# Reshaping a nanobody against a BFD-like domain protein

The target is a BFD-like [2Fe-2S] binding domain-containing protein from Gammaproteobacteria: MKPDCHTAMIQLIQQARDAFPFGVPEAELCGGKCIGCPKKLLELVDTELCDWETRLEHGEVPKLGDISRLGKLCRNVHRGLKRNGVV

The starting binder is a nanobody (VHH): QLQLVESGGGLVQPGGSLRLSCEASGFSIRIHNMYWYRQAPGKQRELVAFIKYDGSTNYADSVKGRFTISRDNAKNTVYLQMNSLRPEDTAIYYCAKIYNGFGGRREYWGKGTPVTVSS

Folding the sequences together gives this model.
Amino acid sequence: MKPDCHTAMIQLIQQARDAFPFGVPEAELCGGKCIGCPKKLLELVDTELCDWETRLEHGEVPKLGDISRLGKLCRNVHRGLKRNGVV
Amino acid sequence: QLQLVESGGGLVQPGGSLRLSCEASGFSIRIHNMYWYRQAPGKQRELVAFIKYDGSTNYADSVKGRFTISRDNAKNTVYLQMNSLRPEDTAIYYCAKIYNGFGGRREYWGKGTPVTVSS
């Protein structure tokens, strides 16, 4: 059985926090030539993750579309990080 | 303001039991991973156990089979049931919220609760 939307969003948030290299020092993220600057990409995804954590904390129930949009953001950020050699 | 408050520590004889509590405020433990660490005098702080957002648990080898981590989401509290206590379990026990975010590993710690296992 697939989890409900609340559980699915929590899982996605945690998977993203496990997968992204948030600990890489800022000096190593952008060494001059950046395609979709890795620092900005990591900051963008973390901001969205924090926003959803706050919304969940306040009782908001995510819709299926919310999960899809966050998932797409995570995939796009991952692709950008890969292009810059961060992942 | 995010806060973690541990309680339940004390003096106990070897073979005894204690139940530690960690009450969280400023966030919900339901959507986060929660950790128990301990630090004995002169040693580095070491992981004891953690409970993930999905309820799954993990234990250090030294406590496996003797300690049980659990949570009560309604009380926003994490527990550590410690059975068959040994003198080497003597330490200050800390509750923590730890996650990865922009800028690195983020850690929020309680002040700790002392546990002494001695005759």

The site is mostly helical. One stretch of the target presents Ile10, Gln11, Gln14 and Arg17, a loop supplies Phe22, and another stretch carries Leu42 and the acidic Glu43, Asp46, Glu53 and Glu57. Of the nanobody's three binding loops, CDR1 starts beside Ile10 and Glu53, CDR2 lies against Ile10, Gln11 and Gln14, and CDR3 reaches Arg17, Phe22 and Asp46.

Residues are numbered sequentially along each chain, without an antibody scheme. A script chooses the replacements and applies them to the running best. Every structure and change in binding described here is computed, and none is measured.

## His32Tyr

The short version for His32Tyr: likely better binding. In CDR1, the histidine only grazes the target's Gln14, Glu53 and Glu57. Tyrosine rests against Glu53 and hydrogen-bonds to both glutamates, although the binder's Ile31 loses contact with Glu53. A longer aromatic side chain with a hydrogen-bond donor seems to suit this acidic patch. The variant becomes the running best.

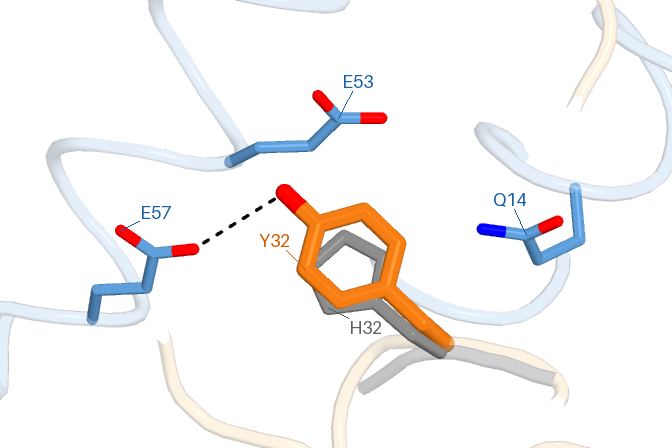
His32Tyr beside Gln14, Glu53 and Glu57, with the old side chain gray, the new one orange and the target's residues blue. These views use one predicted model apiece and draw its polar contacts as dashes; the text counts only contacts that most of the models share.

## Ile31Leu/Tyr32Asp/Gly103Ile

Predicted binding deteriorates sharply after Ile31Leu/Tyr32Asp/Gly103Ile. The nanobody cannot be placed reliably, so there are no new contacts to read. Aspartate would bring negative charge to the target's Glu53 and Glu57, and isoleucine adds bulk where glycine bonds to the backbone of the target's Phe22. Either could hurt.

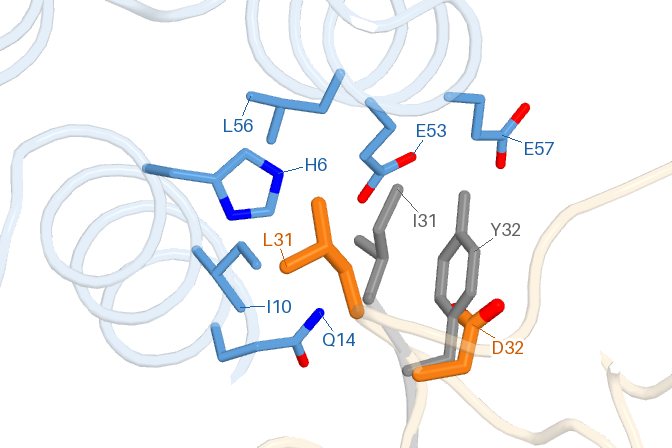
Ile31Leu and Tyr32Asp laid onto the earlier design's pose, near target Ile10, Glu53, Leu56 and Glu57.

## Tyr53Phe/Tyr99Met

In silico, the affinity of Tyr53Phe/Tyr99Met improves over the running best. Phe53 in CDR2 keeps the tyrosine's contacts with the target's Ile10, Gln11 and Gln14, and Met99 in CDR3 still leans on its Arg17. Elsewhere, the binder's Asn33 gains a hydrogen bond to Gln14, while its Ile31 and Tyr32 settle against the target's Glu53 and Glu57, respectively. Binder Arg30 gives up its packing against target His6, and binder Gly103 its backbone bond to target Phe22.

The gain may reflect this resettling, but neither replacement can take sole credit. Both carry forward.

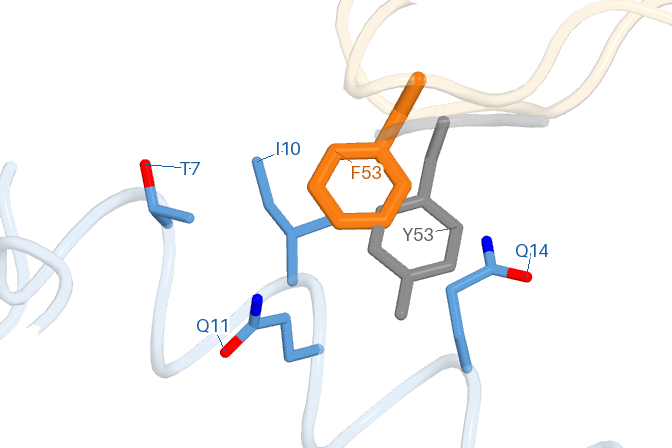
Tyr53Phe with the target's Thr7, Ile10, Gln11 and Gln14.

## Ser28Gly/Tyr32Asp

Ser28Gly/Tyr32Asp gives a large predicted affinity loss. Both outgoing residues lie against the target's Glu57 and hydrogen-bond to it, Ser28 through its backbone. Gly28 hardly reaches that glutamate, and Asp32 puts a negative charge next to it. Repulsion and lost packing are plausible causes.

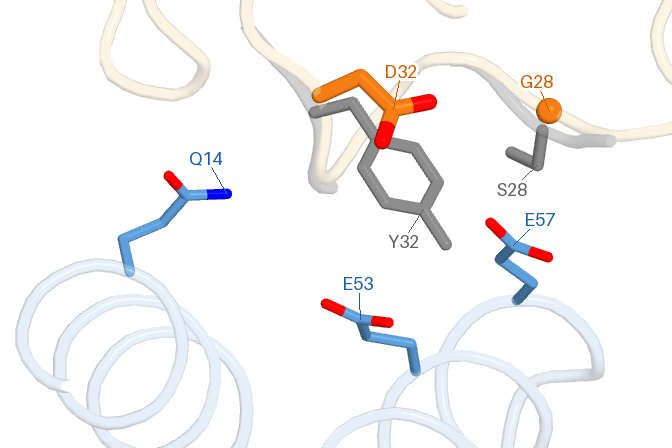
Ser28Gly and Tyr32Asp with the target's Gln14, Glu53 and Glu57.

## Phe27Asn/Lys52Gln/Phe102Leu

In short, Phe27Asn/Lys52Gln/Phe102Leu is predicted to bind better. Binder position 27 only brushes the target's Glu57 before and after, and position 52 has no lasting target contact. The visible change is in CDR3, where Leu102 trades the target's Lys39 for Phe22 while keeping Leu42, Glu43 and Asp46, including a backbone hydrogen bond to the last. Leucine may fit this partly hydrophobic spot better, though its effect is not isolated. All three replacements join the running best.

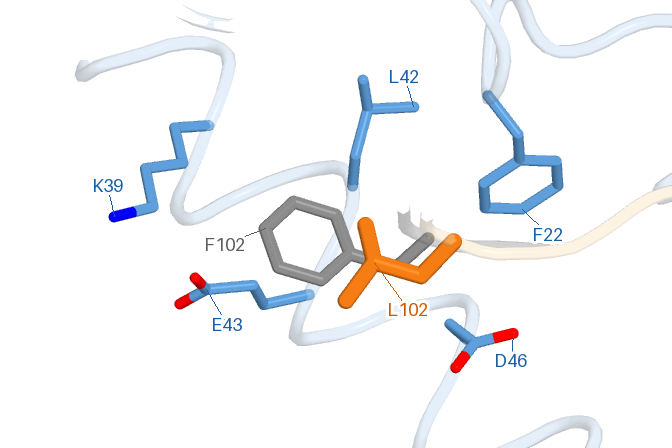
Phe102Leu among the target's Phe22, Lys39, Leu42, Glu43 and Asp46.

## Ser28Lys/Tyr32Lys/Gly101Tyr

Modelled binding falls steeply after Ser28Lys/Tyr32Lys/Gly101Tyr, and no trustworthy complex emerges. Lysines might seem a match for the target's Glu53 and Glu57, but one removes the ring that sits against them. Tyr101 also adds bulk where glycine skims the target's Arg17, Phe22 and Asp46. The cause remains open.

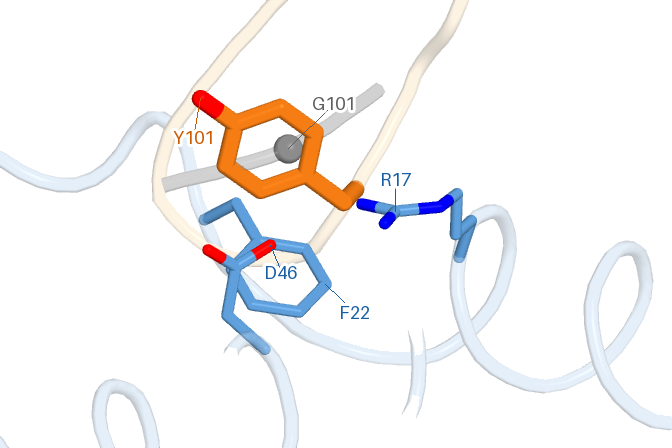
Gly101Tyr laid onto the earlier design's pose, near target Arg17, Phe22 and Asp46.

## Met99Glu/Leu102Met/Gly103Met

Computed affinity for Met99Glu/Leu102Met/Gly103Met drops far below the running best. Binder position 99 exchanges packing against the target's Arg17 for a probably repulsive approach to its Glu53. Met102 keeps leucine's neighbours without the backbone bond, and Met103 finds no steady partner. The binder also loses Gly104's backbone bond to target Phe22 and Arg106's salt bridge to target Asp46, suggesting a wider disturbance of CDR3.

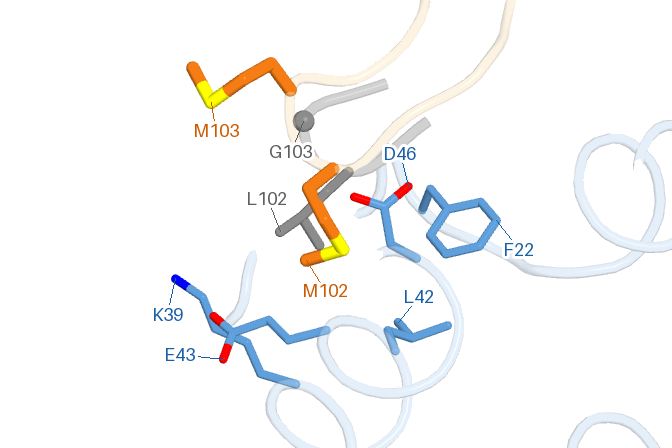
Leu102Met and Gly103Met with the target's Phe22, Leu42, Glu43 and Asp46.

## Leu102Ile

Leu102Ile comes out at about parity in predicted affinity. Isoleucine nestles against the same target residues, Phe22, Leu42, Glu43 and Asp46, but lacks the backbone hydrogen bond to Asp46. That bond therefore looks dispensable when the packing holds. The running best keeps leucine.

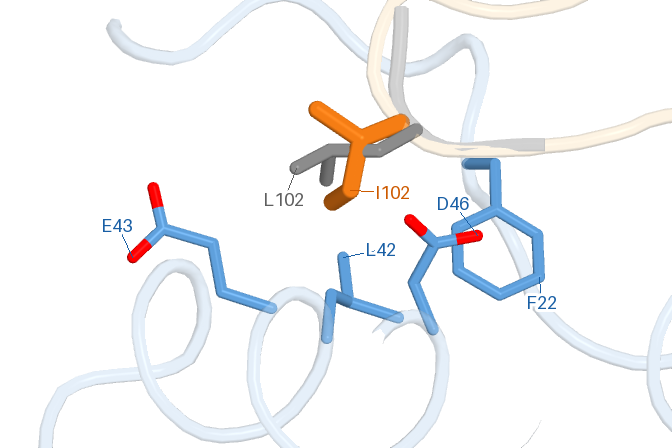
Leu102Ile among the target's Phe22, Leu42, Glu43 and Asp46.

## Asn100Tyr

The short version for Asn100Tyr: much worse predicted binding. This CDR3 asparagine holds the target's Arg17 through packing, a hydrogen bond from its own backbone, and another from its side chain to the arginine's backbone. Tyrosine retains only the bond from its backbone, and binder Leu102 loses its bond to target Asp46. The small amide apparently makes a fit that the large ring cannot reproduce.

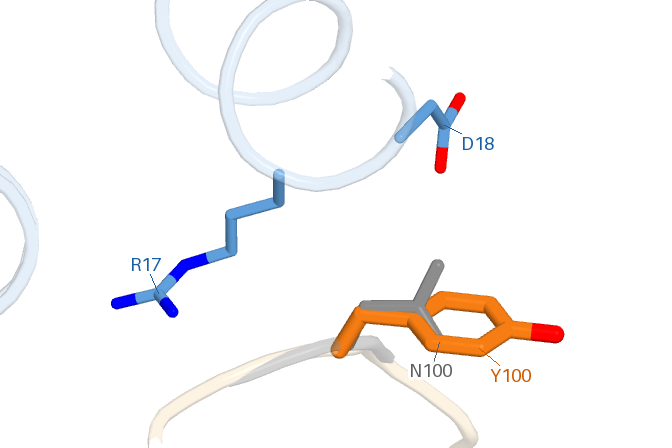
Asn100Tyr beside the target's Arg17 and Asp18.

## Ile31Tyr/Phe53Tyr/Arg106Tyr

Binding is expected to deteriorate badly after Ile31Tyr/Phe53Tyr/Arg106Tyr. The variant's placement is too uncertain to explain why. Tyrosine cannot reproduce binder Arg106's salt bridge with target Asp46, and it may be too large where binder Ile31 sits among the target's Ile10, Glu53, Leu56 and Glu57.

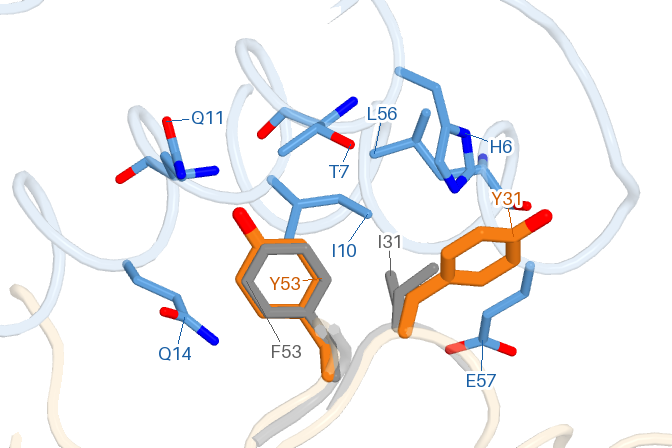
Ile31Tyr and Phe53Tyr laid onto the earlier design's pose, near target Ile10, Gln11, Gln14 and Leu56.

## Ser28Thr/Phe53Tyr

In silico, the affinity of Ser28Thr/Phe53Tyr declines relative to the running best. Thr28 loosens serine's contact with the target's Glu57. Tyr53 hydrogen-bonds to the target's Gln11 but stops packing against that residue and Thr7. Binder Asn27 also gains a bond to Glu57, yet the new hydrogen bonds do not appear to repay the lost packing.

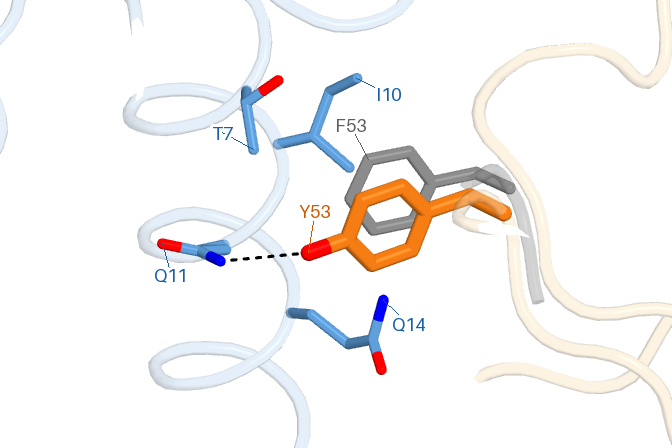
Phe53Tyr with the target's Thr7, Ile10, Gln11 and Gln14.

## Asn27Ser

Asn27Ser leaves predicted affinity about level. Serine forms a hydrogen bond to the target's Glu57, which asparagine only brushes. Such a bond may merely replace one to water, bringing little net benefit. The running best keeps Asn27.

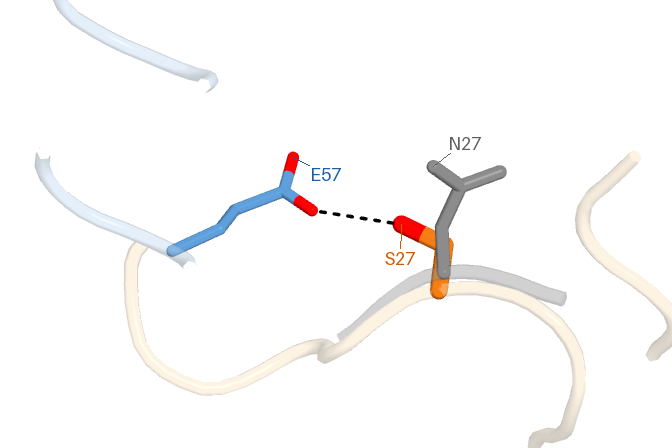
Asn27Ser beside the target's Glu57.

## Tyr32His/Met99His

In brief, Tyr32His/Met99His is predicted to bind worse. His32 still hydrogen-bonds to the target's Glu57 but loses tyrosine's packing against it and Glu53. His99 stays against the target's Arg17, while binder Arg106 loses both its salt bridge to target Asp46 and its like-charge approach to Arg17. The result agrees with the earlier preference for Tyr32, though His99 may contribute.

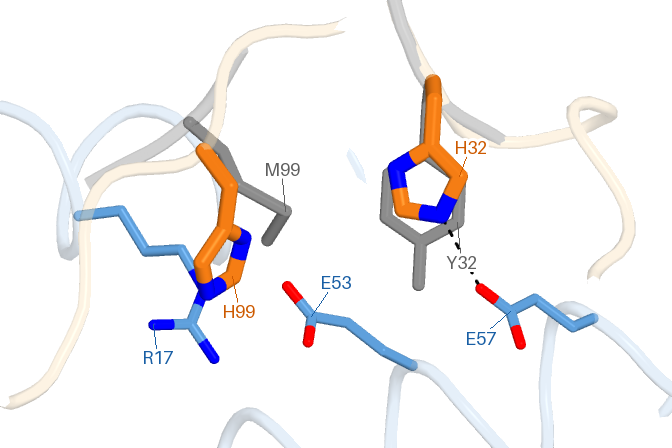
Tyr32His and Met99His with the target's Arg17, Glu53 and Glu57.

## Gly104Arg

Modelled binding weakens greatly after Gly104Arg. This CDR3 glycine pairs backbone to backbone with the target's Phe22. Arginine loses that hydrogen bond and finds no stable contact, and binder Leu102's bond to target Asp46 goes too. The loop probably depends on glycine's small size or unusual backbone freedom.

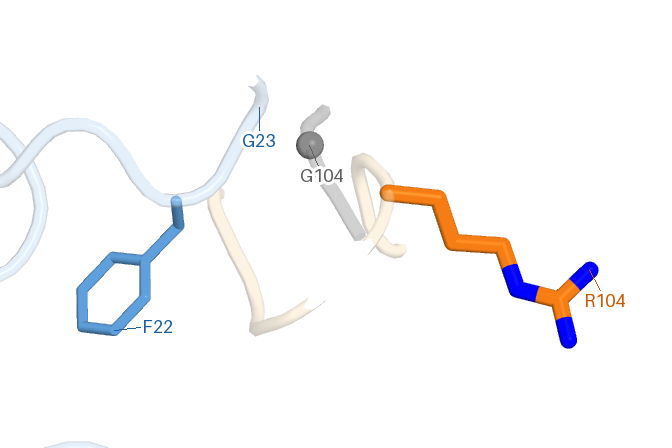
Gly104Arg beside the target's Phe22 and Gly23.

## Arg30Lys/Ile31Leu/Asn33Leu

The computed affinity of Arg30Lys/Ile31Leu/Asn33Leu is far below that of the running best. Lys30 and Leu31 keep their predecessors' target contacts. Leu33, however, cannot make asparagine's hydrogen bond to the target's Gln14, and binder Ser28 slips off target Glu57. Leaving Gln14 without this polar partner is a reasonable suspect, but the effects cannot be separated.

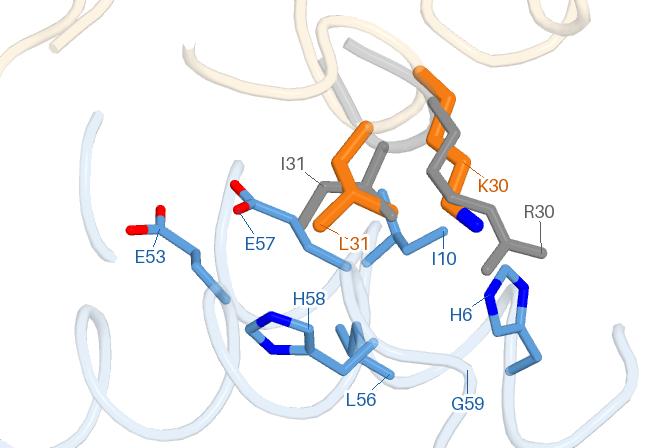
Arg30Lys and Ile31Leu near the target's Ile10, Glu53, Leu56 and Glu57.

## Asn27Phe/Arg30Ser

Asn27Phe/Arg30Ser yields rough parity in predicted affinity. Binder position 27 remains at the fringe of the target's Glu57. Ser30 loses arginine's contact with that glutamate, while binder Ser28 gains a backbone bond to it, perhaps in compensation. Both replaced positions seem tolerant, and the running best is unchanged.

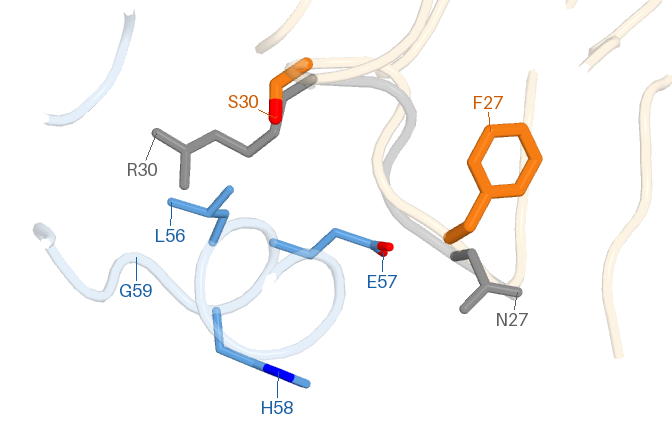
Asn27Phe and Arg30Ser near the target's Leu56, Glu57, His58 and Gly59.

## Gly104Pro

The short version for Gly104Pro: far worse predicted binding, with no dependable bound arrangement. Proline restricts the backbone and lacks an amide hydrogen, so it plausibly disrupts glycine's pairing with the target's Phe22. Two very different single replacements now point to a need for glycine here.

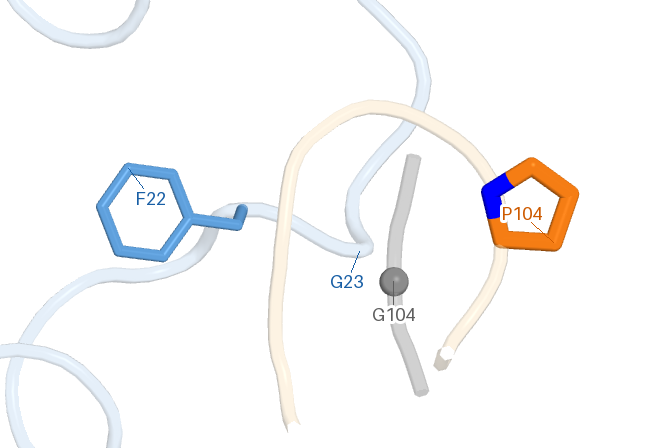
Gly104Pro beside the target's Phe22 and Gly23.

## Ile31Leu/Tyr32Ala

Predicted binding deteriorates severely after Ile31Leu/Tyr32Ala. The complex is too uncertain to show new contacts, but alanine has neither the ring nor the hydroxyl that tyrosine offers the target's Glu53 and Glu57. Leu31, never tried alone, may share the blame.

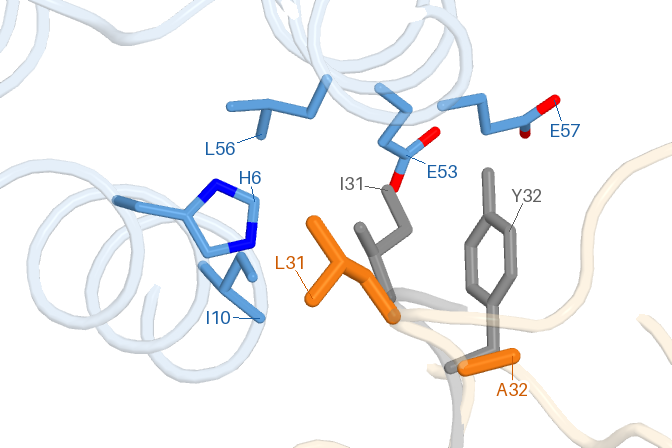
Ile31Leu and Tyr32Ala laid onto the earlier design's pose, near target Ile10, Glu53, Leu56 and Glu57.

## The final design

The best design overall is Phe27Asn/His32Tyr/Lys52Gln/Tyr53Phe/Tyr99Met/Phe102Leu: QLQLVESGGGLVQPGGSLRLSCEASGNSIRIYNMYWYRQAPGKQRELVAFIQFDGSTNYADSVKGRFTISRDNAKNTVYLQMNSLRPEDTAIYYCAKIMNGLGGRREYWGKGTPVTVSS

It is predicted to bind far better than the starting nanobody, with moderate confidence in the modelled interface.

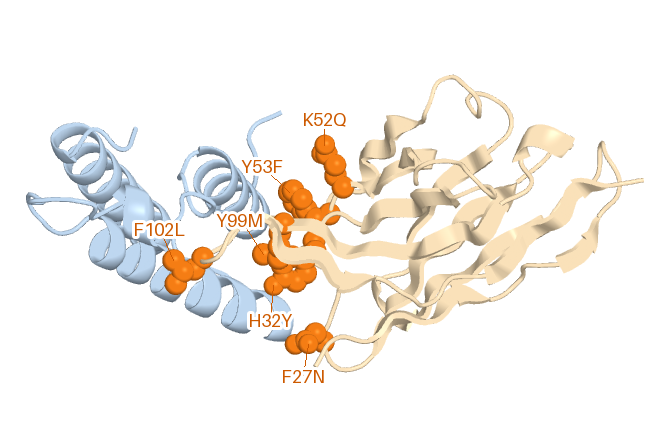
The final complex, with the target pale blue, the binder pale orange and side chains that differ from the start as orange spheres.

## What this target wants from a binder

In CDR1, the predictions favor tyrosine at 32, combining packing and hydrogen bonding at the target's Glu53 and Glu57 patch. Beside it, the best design keeps a hydrophobic Ile31 against target Ile10 and Leu56, and a polar Asn33 bonded to target Gln14. In CDR2, they lean toward phenylalanine at 53. The evidence for 31, 33 and 53 comes only from combined replacements.

In CDR3, they favor Asn100, with an uncharged neighbour such as Met99, against the target's Arg17. Leucine or isoleucine suits position 102, and Gly104 pairs with the backbone of target Phe22. Binder Arg106 adds a salt bridge to target Asp46, though its worth is not isolated.

The predictions argue against acidic residues at binder positions 32 and 99, losing the tyrosine at 32, a bulky ring at 100, and replacing Gly104. Positions 27 and 30 look more forgiving, and an extra hydrogen bond alone does not ensure better predicted binding.